Review of changes to a minibinder against 5-carboxymethyl-2-hydroxymuconate isomerase

The target is 5-carboxymethyl-2-hydroxymuconate isomerase from Holophagaceae.

Target sequence: MPHTTLEYTPTIAEQPDFQAFWEQLHRFLSEDCPFHLKDIKSRAYRCDEFRMAGGARDLAFVHLTILVLEGRDEATLTKVGQGALDLLKAHFARSLETLQADLTVEVRGMRKDCYFKATSVKAP

Starting binder sequence: DEESEDLTPREKRLYREYKAAADPILDELAPVRRAAFDAIGKRIVKAGLSNEEANAAIRAMFKEYLVISAPYMRRLRAAKAEFERKLRQ

All structures and shifts in binding described here are computed predictions, unconfirmed by measurement.

Step 1 makes the change L49Q in the starting design, which serves as the reference until a better one replaces it. Binder L49 sits in the loop between the two helices and only grazes target R94. For L49Q, the predicted binding verdict is strongly unfavorable. Q49 grazes the same residue, so the contacts do not explain the loss. The loop may need a largely hydrophobic side chain here to hold its shape.

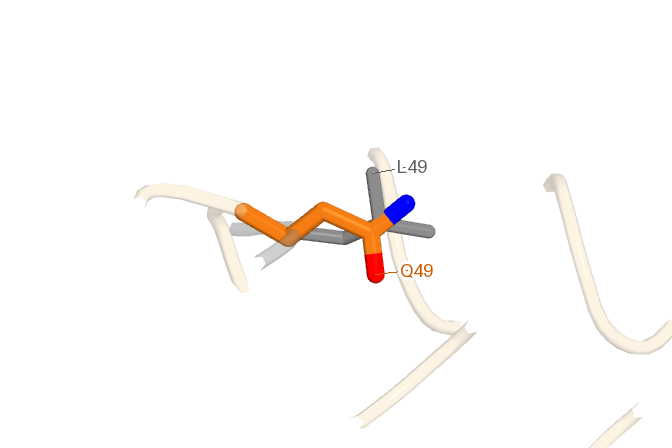
L49Q, with the old side chain in gray and the new in orange; target residues, blue in the close-ups, are too distant to be drawn here. Each close-up shows one of several predicted models, with close polar atoms joined by dashes; the discussion ignores those that don't recur across predictions.

Step 2 is E3R, in the binder's N-terminal loop. E3 rests against target M1 and the like-charged D39, hydrogen-bonds to the M1 backbone and forms a salt bridge with target K117. Modeling suggests that the binder roughly retains its affinity. R3 lies instead against target R72, another positive residue. The loop appears to trade one imperfect placement for another, and the reference stays.

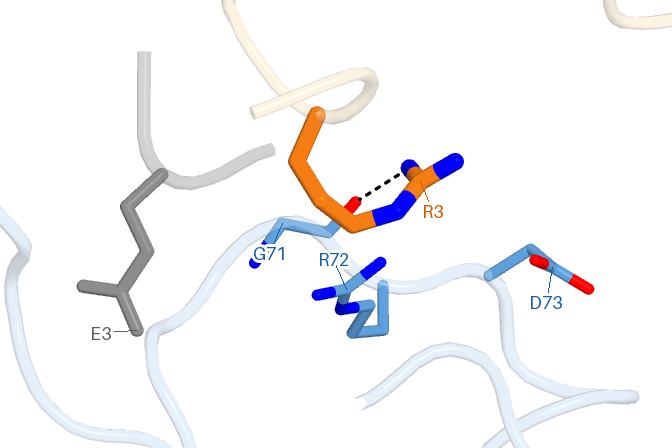
E3R near target G71, R72 and D73, with the old binder overlaid on the new pose.

Step 3 is I58G, in helix 2, where the isoleucine packs against target H91. Once I58G is in the sequence, affinity is expected to be much lower. The variant cannot be placed reliably on the target, so its contacts are unknown. Glycine probably costs both hydrophobic packing and helix stability, and I58 is kept.

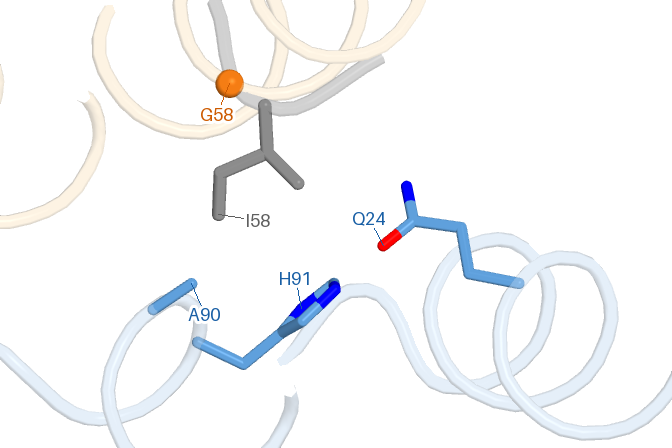
I58G with target Q24, A90 and H91.

Step 4 is F62Y, one turn along helix 2, where the phenylalanine lies against target Q24 and R27. After F62Y, the predicted affinity is higher, and this design becomes the reference. Y62 keeps the same partners and shows no new bond, so the contacts leave the gain unexplained. Plausibly, tyrosine preserves the ring's packing while its hydroxyl better suits these polar neighbors.

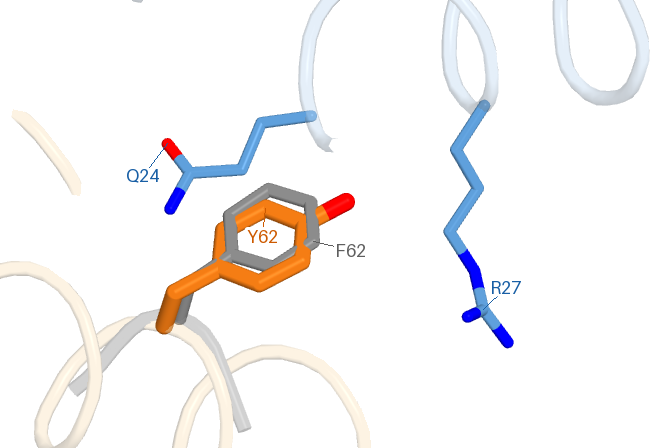
F62Y with target Q24 and R27.

Step 5 is E2Y, in the N-terminal loop. In the current reference, the backbone of E2 hydrogen-bonds to target K112. Relative to that reference, modeled binding is essentially unchanged. Y2 only brushes target H36, and binder D1 no longer sits near the like-charged target D39. The lost bond and the eased repulsion may cancel, or both may matter little. The change is not kept.

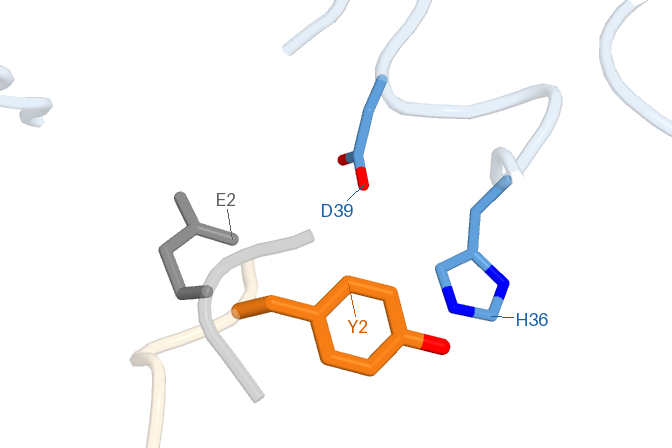
E2Y near target H36 and D39, with the old binder overlaid on the new pose.

Step 6 is D38T, in helix 1, where the aspartate forms a salt bridge with target K89. The computed binding verdict is neutral, and the reference stands. T38 has no lasting contact with the target, and the bridge from binder D6 to target K112 also disappears. Neither pair seems to contribute much, as is common for salt bridges that compete with water.

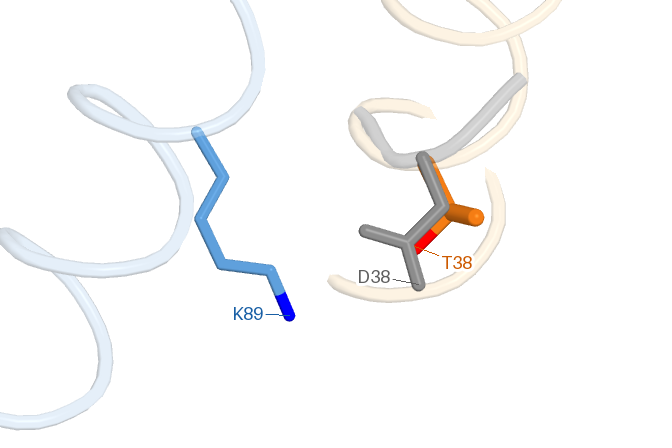
D38T with target K89.

Step 7 is D1N, at the binder's N terminus, where the aspartate lies near the equally negative target D39. Modeling suggests that affinity stays about where it was. N1 settles on no target residue, and binder R33 loses its packing against target F28. Repulsion at a presumably mobile chain end probably costs little to begin with. The change is not carried forward.

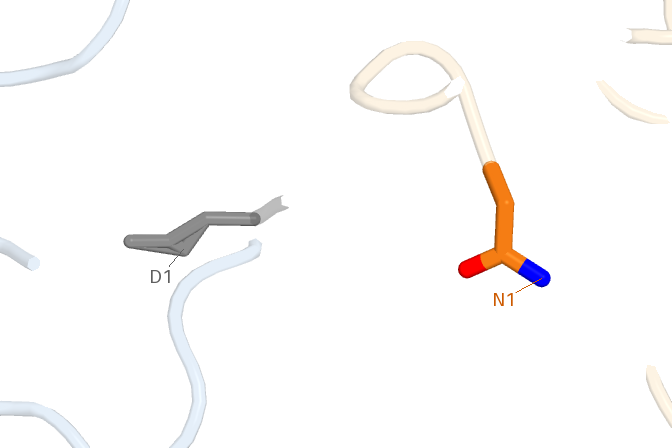
D1N, with the old binder overlaid on the new pose and no target residue near enough to draw.

Step 8 is S69R, in helix 2, where the serine makes no consistent contact with the target. With S69R in the sequence, affinity is predicted to be higher, and the reference now carries both F62Y and S69R. R69 forms salt bridges with target E31 and D32. Elsewhere, binder Y62 gains a hydrogen bond to target R27, binder R33 meets target G83 and gives up its bridge to target D32, and binder D6 loses its bridge to target K112. The likely source of the gain is a long, positive side chain reaching an acidic pair that serine leaves unused.

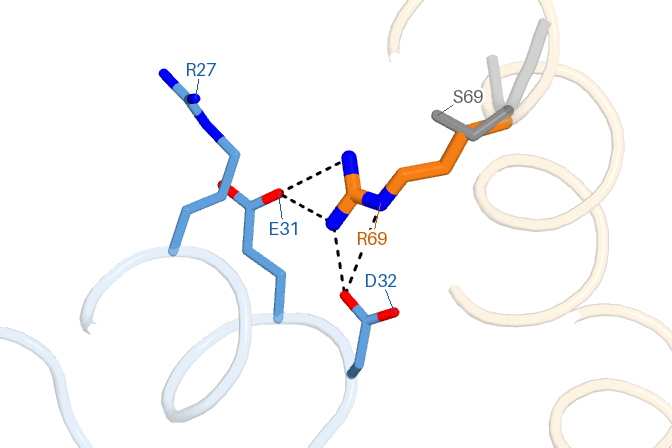
S69R with target R27, E31 and D32.

Step 9 makes the change E2Y on this new reference, in which E2 lies close to the like-charged target D39. After E2Y, the predicted affinity is about the same. Y2 finds no stable partner, which suggests that the repulsion is minor and that the ring has nowhere useful to settle. E2 stays.

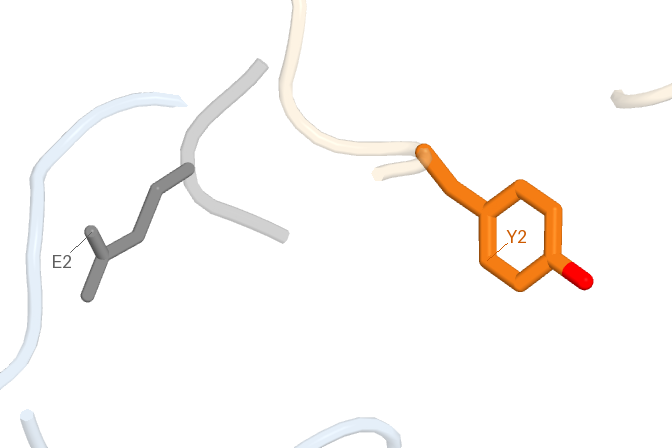
E2Y, with the old binder overlaid on the new pose and no target residue in drawing range.

Step 10 is Y15M, in helix 1, where the tyrosine skims target P34 and R72. Relative to the reference, computed binding holds about level, and the change is not kept. M15 does not engage the target. Binder D23 moves from the like-charged target D73 to a salt bridge with target K79, binder R33 leaves target G83 and regains its bridge to D32, and binder E2 meets target M1. These shifts bring no evident net benefit, and the ring appears dispensable.

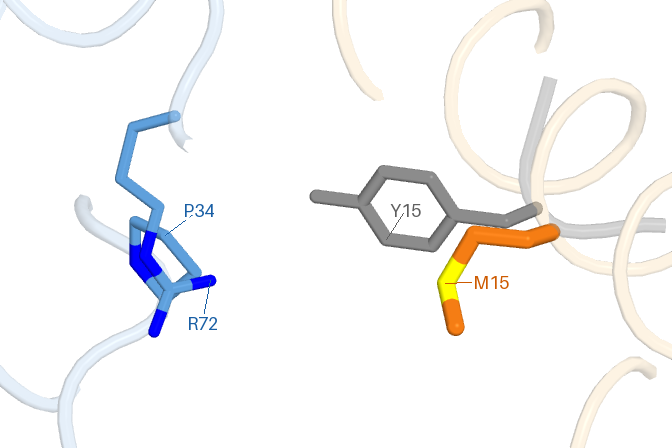
Y15M with target P34 and R72.

Step 11 is N55Y, in helix 2. The asparagine hydrogen-bonds to the backbone of target Q15 and rests on target D17. The predicted verdict on binding is neutral, so N55 stays. Y55 lies against target P16, D17 and H91 and hydrogen-bonds to the H91 backbone. Binder N51 loses its contacts with target E14 and R94 while bonding to the Q15 backbone, and packing on target A90 passes from binder I40 to F37. The larger side chain seems to gain about as much as it displaces.

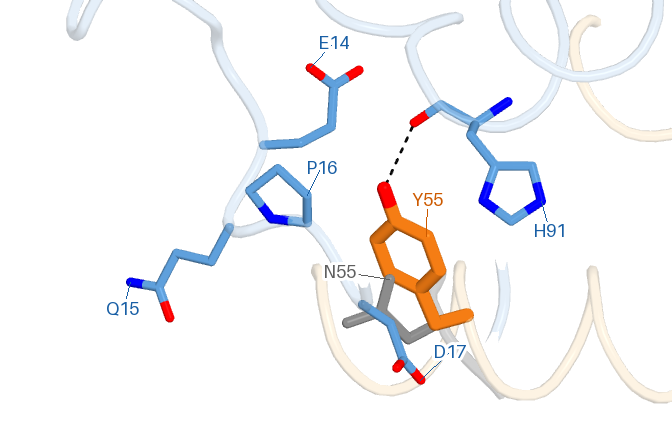
N55Y with target E14, Q15, P16, D17 and H91.

Step 12 is Y15E, putting an acid in place of the tyrosine that lightly touches target P34 and R72. Modeling suggests that the binder keeps about the same affinity, and the reference stands. E15 forms no lasting contact, even with the positive target R72. Binder D23 and R33 rearrange as they do with Y15M, and binder E2 gains a bridge to target K117. Position 15 probably lies too far toward the rim for its chemistry to count.

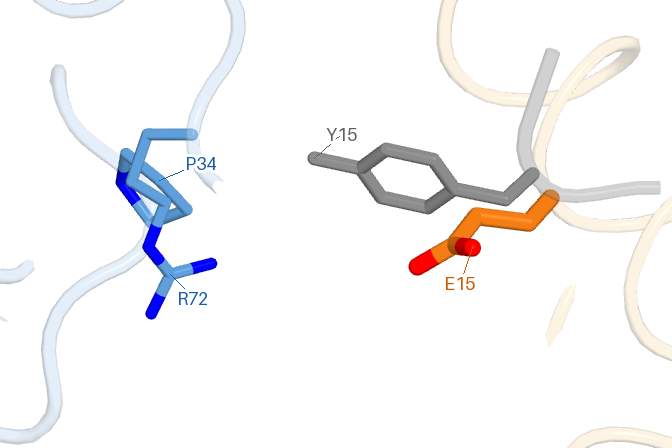
Y15E with target P34 and R72.

Step 13 is R69Y, replacing the helix 2 arginine that bridges to target E31 and D32. Once R69Y is in place, affinity is expected to be lower, so R69 is kept. Y69 hydrogen-bonds to both acids and packs against E31. Among other shifts, binder K19 loses its hydrogen bond to target T76 and binder R33 regains its bridge to target D32. Since tyrosine reaches the same pair, and both it and serine fare worse than arginine, positive charge is probably what matters here.

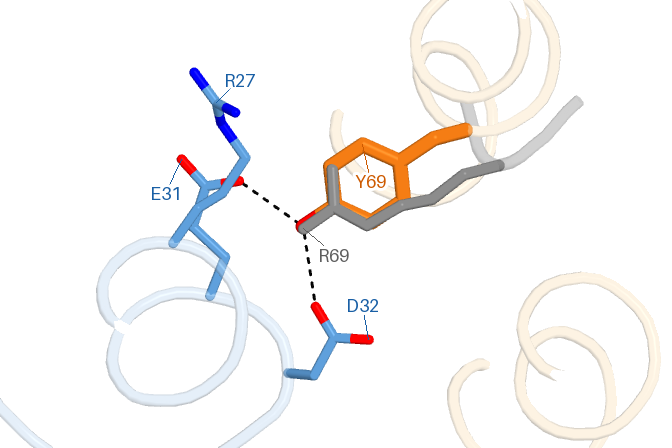
R69Y with target R27, E31 and D32.

Step 14 is R59G, in helix 2, where the arginine forms a salt bridge with target D17 and leans on target A20. After R59G, the modeled affinity is much the same, and the change is not kept. G59 has no firm contact, and binder Y62 loses its packing against target R27. Meanwhile binder F37 gains packing against target A90, and binder I44 and V45 against target R94. That packing may compensate, or the arginine may simply add little.

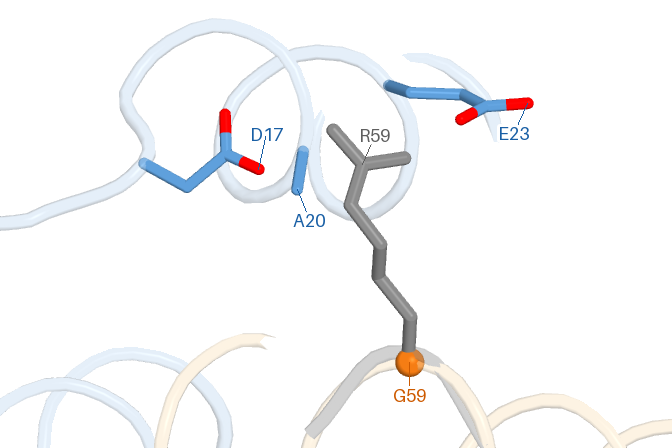
R59G with target D17, A20 and E23.

Step 15 is L49Y, in the loop between the helices. In this reference, the backbone of L49 hydrogen-bonds to target R94. Against the reference, predicted binding is about unchanged, and L49 stays. Y49 keeps the backbone bond, binder I44 comes to rest on target R94, and binder N51 loses touch with target E14. A large ring may supply hydrophobic bulk that glutamine lacks, although L49Q was tested on the starting design.

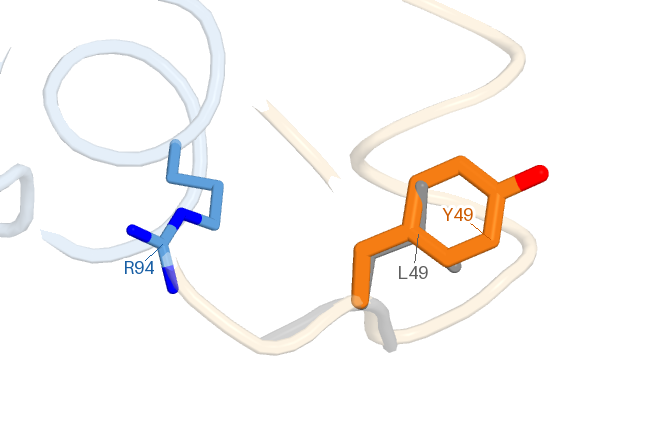
L49Y with target R94.

Step 16 is L49W, replacing the same leucine with its backbone bond to target R94. The computed binding verdict is neutral, and the reference stands. W49 only brushes that arginine, while binder I44 packs against it and binder N51 trades target E14 for a hydrogen bond to the target Q15 backbone. Across the variants at position 49, hydrophobic bulk tracks the outcomes better than direct contact does, perhaps because it supports the binder's own fold.

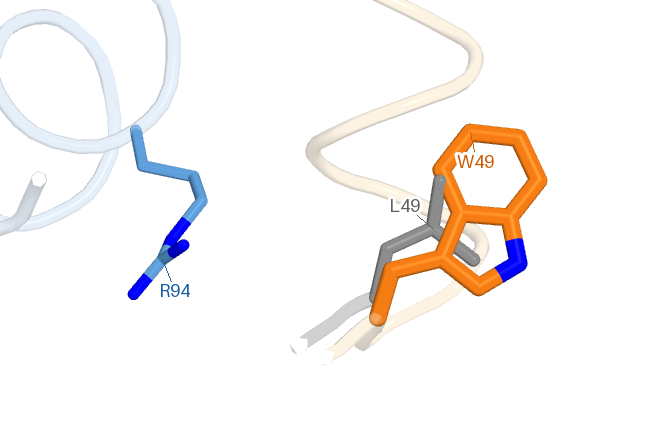
L49W with target R94.

Step 17 is R59H, at the arginine that pairs with target D17 and touches target A20. Modeling suggests that affinity is roughly retained, and R59 stays. H59 makes no persistent contact, and nothing is gained elsewhere. Taken with R59G, this favors the reading that the arginine's salt bridge contributes little.

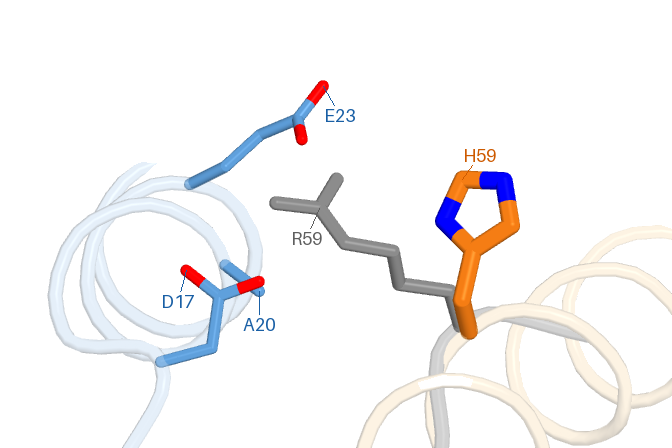
R59H with target D17, A20 and E23.

Step 18 is E3D, shortening an N-terminal loop residue that in this reference just grazes target K112. With E3D in the sequence, affinity is expected to be about unchanged. D3 holds no target residue, consistent with a loose tail that does little for binding. The change is not kept.

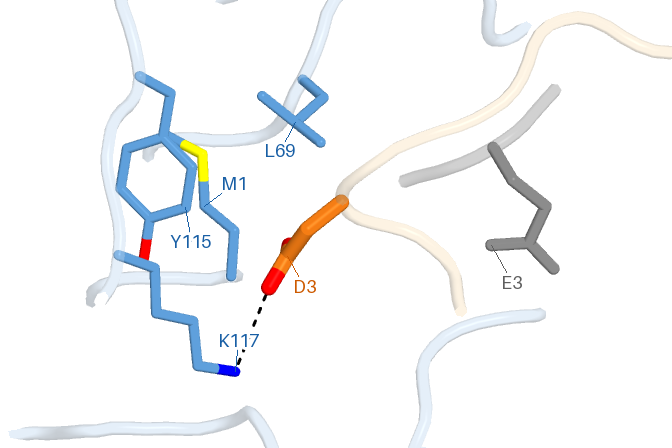
E3D near target M1, L69, Y115 and K117, with the old binder overlaid on the new pose.

The best design overall carries F62Y and S69R and is predicted to bind far better than the start, with a confidently modeled interface.

Final binder sequence: DEESEDLTPREKRLYREYKAAADPILDELAPVRRAAFDAIGKRIVKAGLSNEEANAAIRAMYKEYLVIRAPYMRRLRAAKAEFERKLRQ

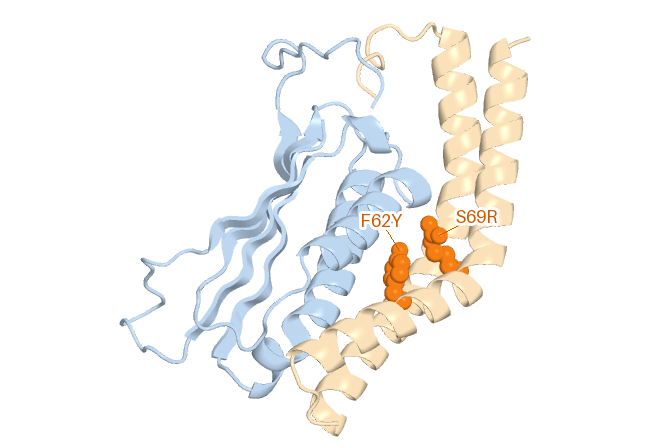
The whole final complex, with the target in pale blue, the binder in pale orange and the changed side chains, Y62 and R69, as orange spheres.

The predictions favor a binder that holds this target through one face of helix 2. Position 58 does best with its hydrophobic isoleucine against target H91, though only glycine was compared. Position 62 prefers tyrosine to phenylalanine against target Q24 and R27. Position 69 favors a long, positive side chain, arginine, at target E31 and D32. In the connecting loop, position 49 appears to need hydrophobic bulk, with leucine, tyrosine and tryptophan about equal.

Helix 1 supplies much of the remaining modeled interface. Binder K19 pairs with target D73, binder D27 with target K79, and binder R33 and R34 with target D86, while binder L26, F37, I40 and V45 provide packing. These positions were never varied, so their individual importance is untested.

The predictions argue against glycine at binder position 58, glutamine at 49, and giving up the charge at 69, even for a residue that hydrogen-bonds to the same acids. They are indifferent to the changes tried at positions 1 to 3, 15, 38, 55 and 59, so an added contact or a salt bridge is not in itself a sign of better predicted binding. What they favor is preserved hydrophobic side chains at 49 and 58, a ring with a polar tip at 62, and a positive charge at 69 that reaches the target's acidic pair.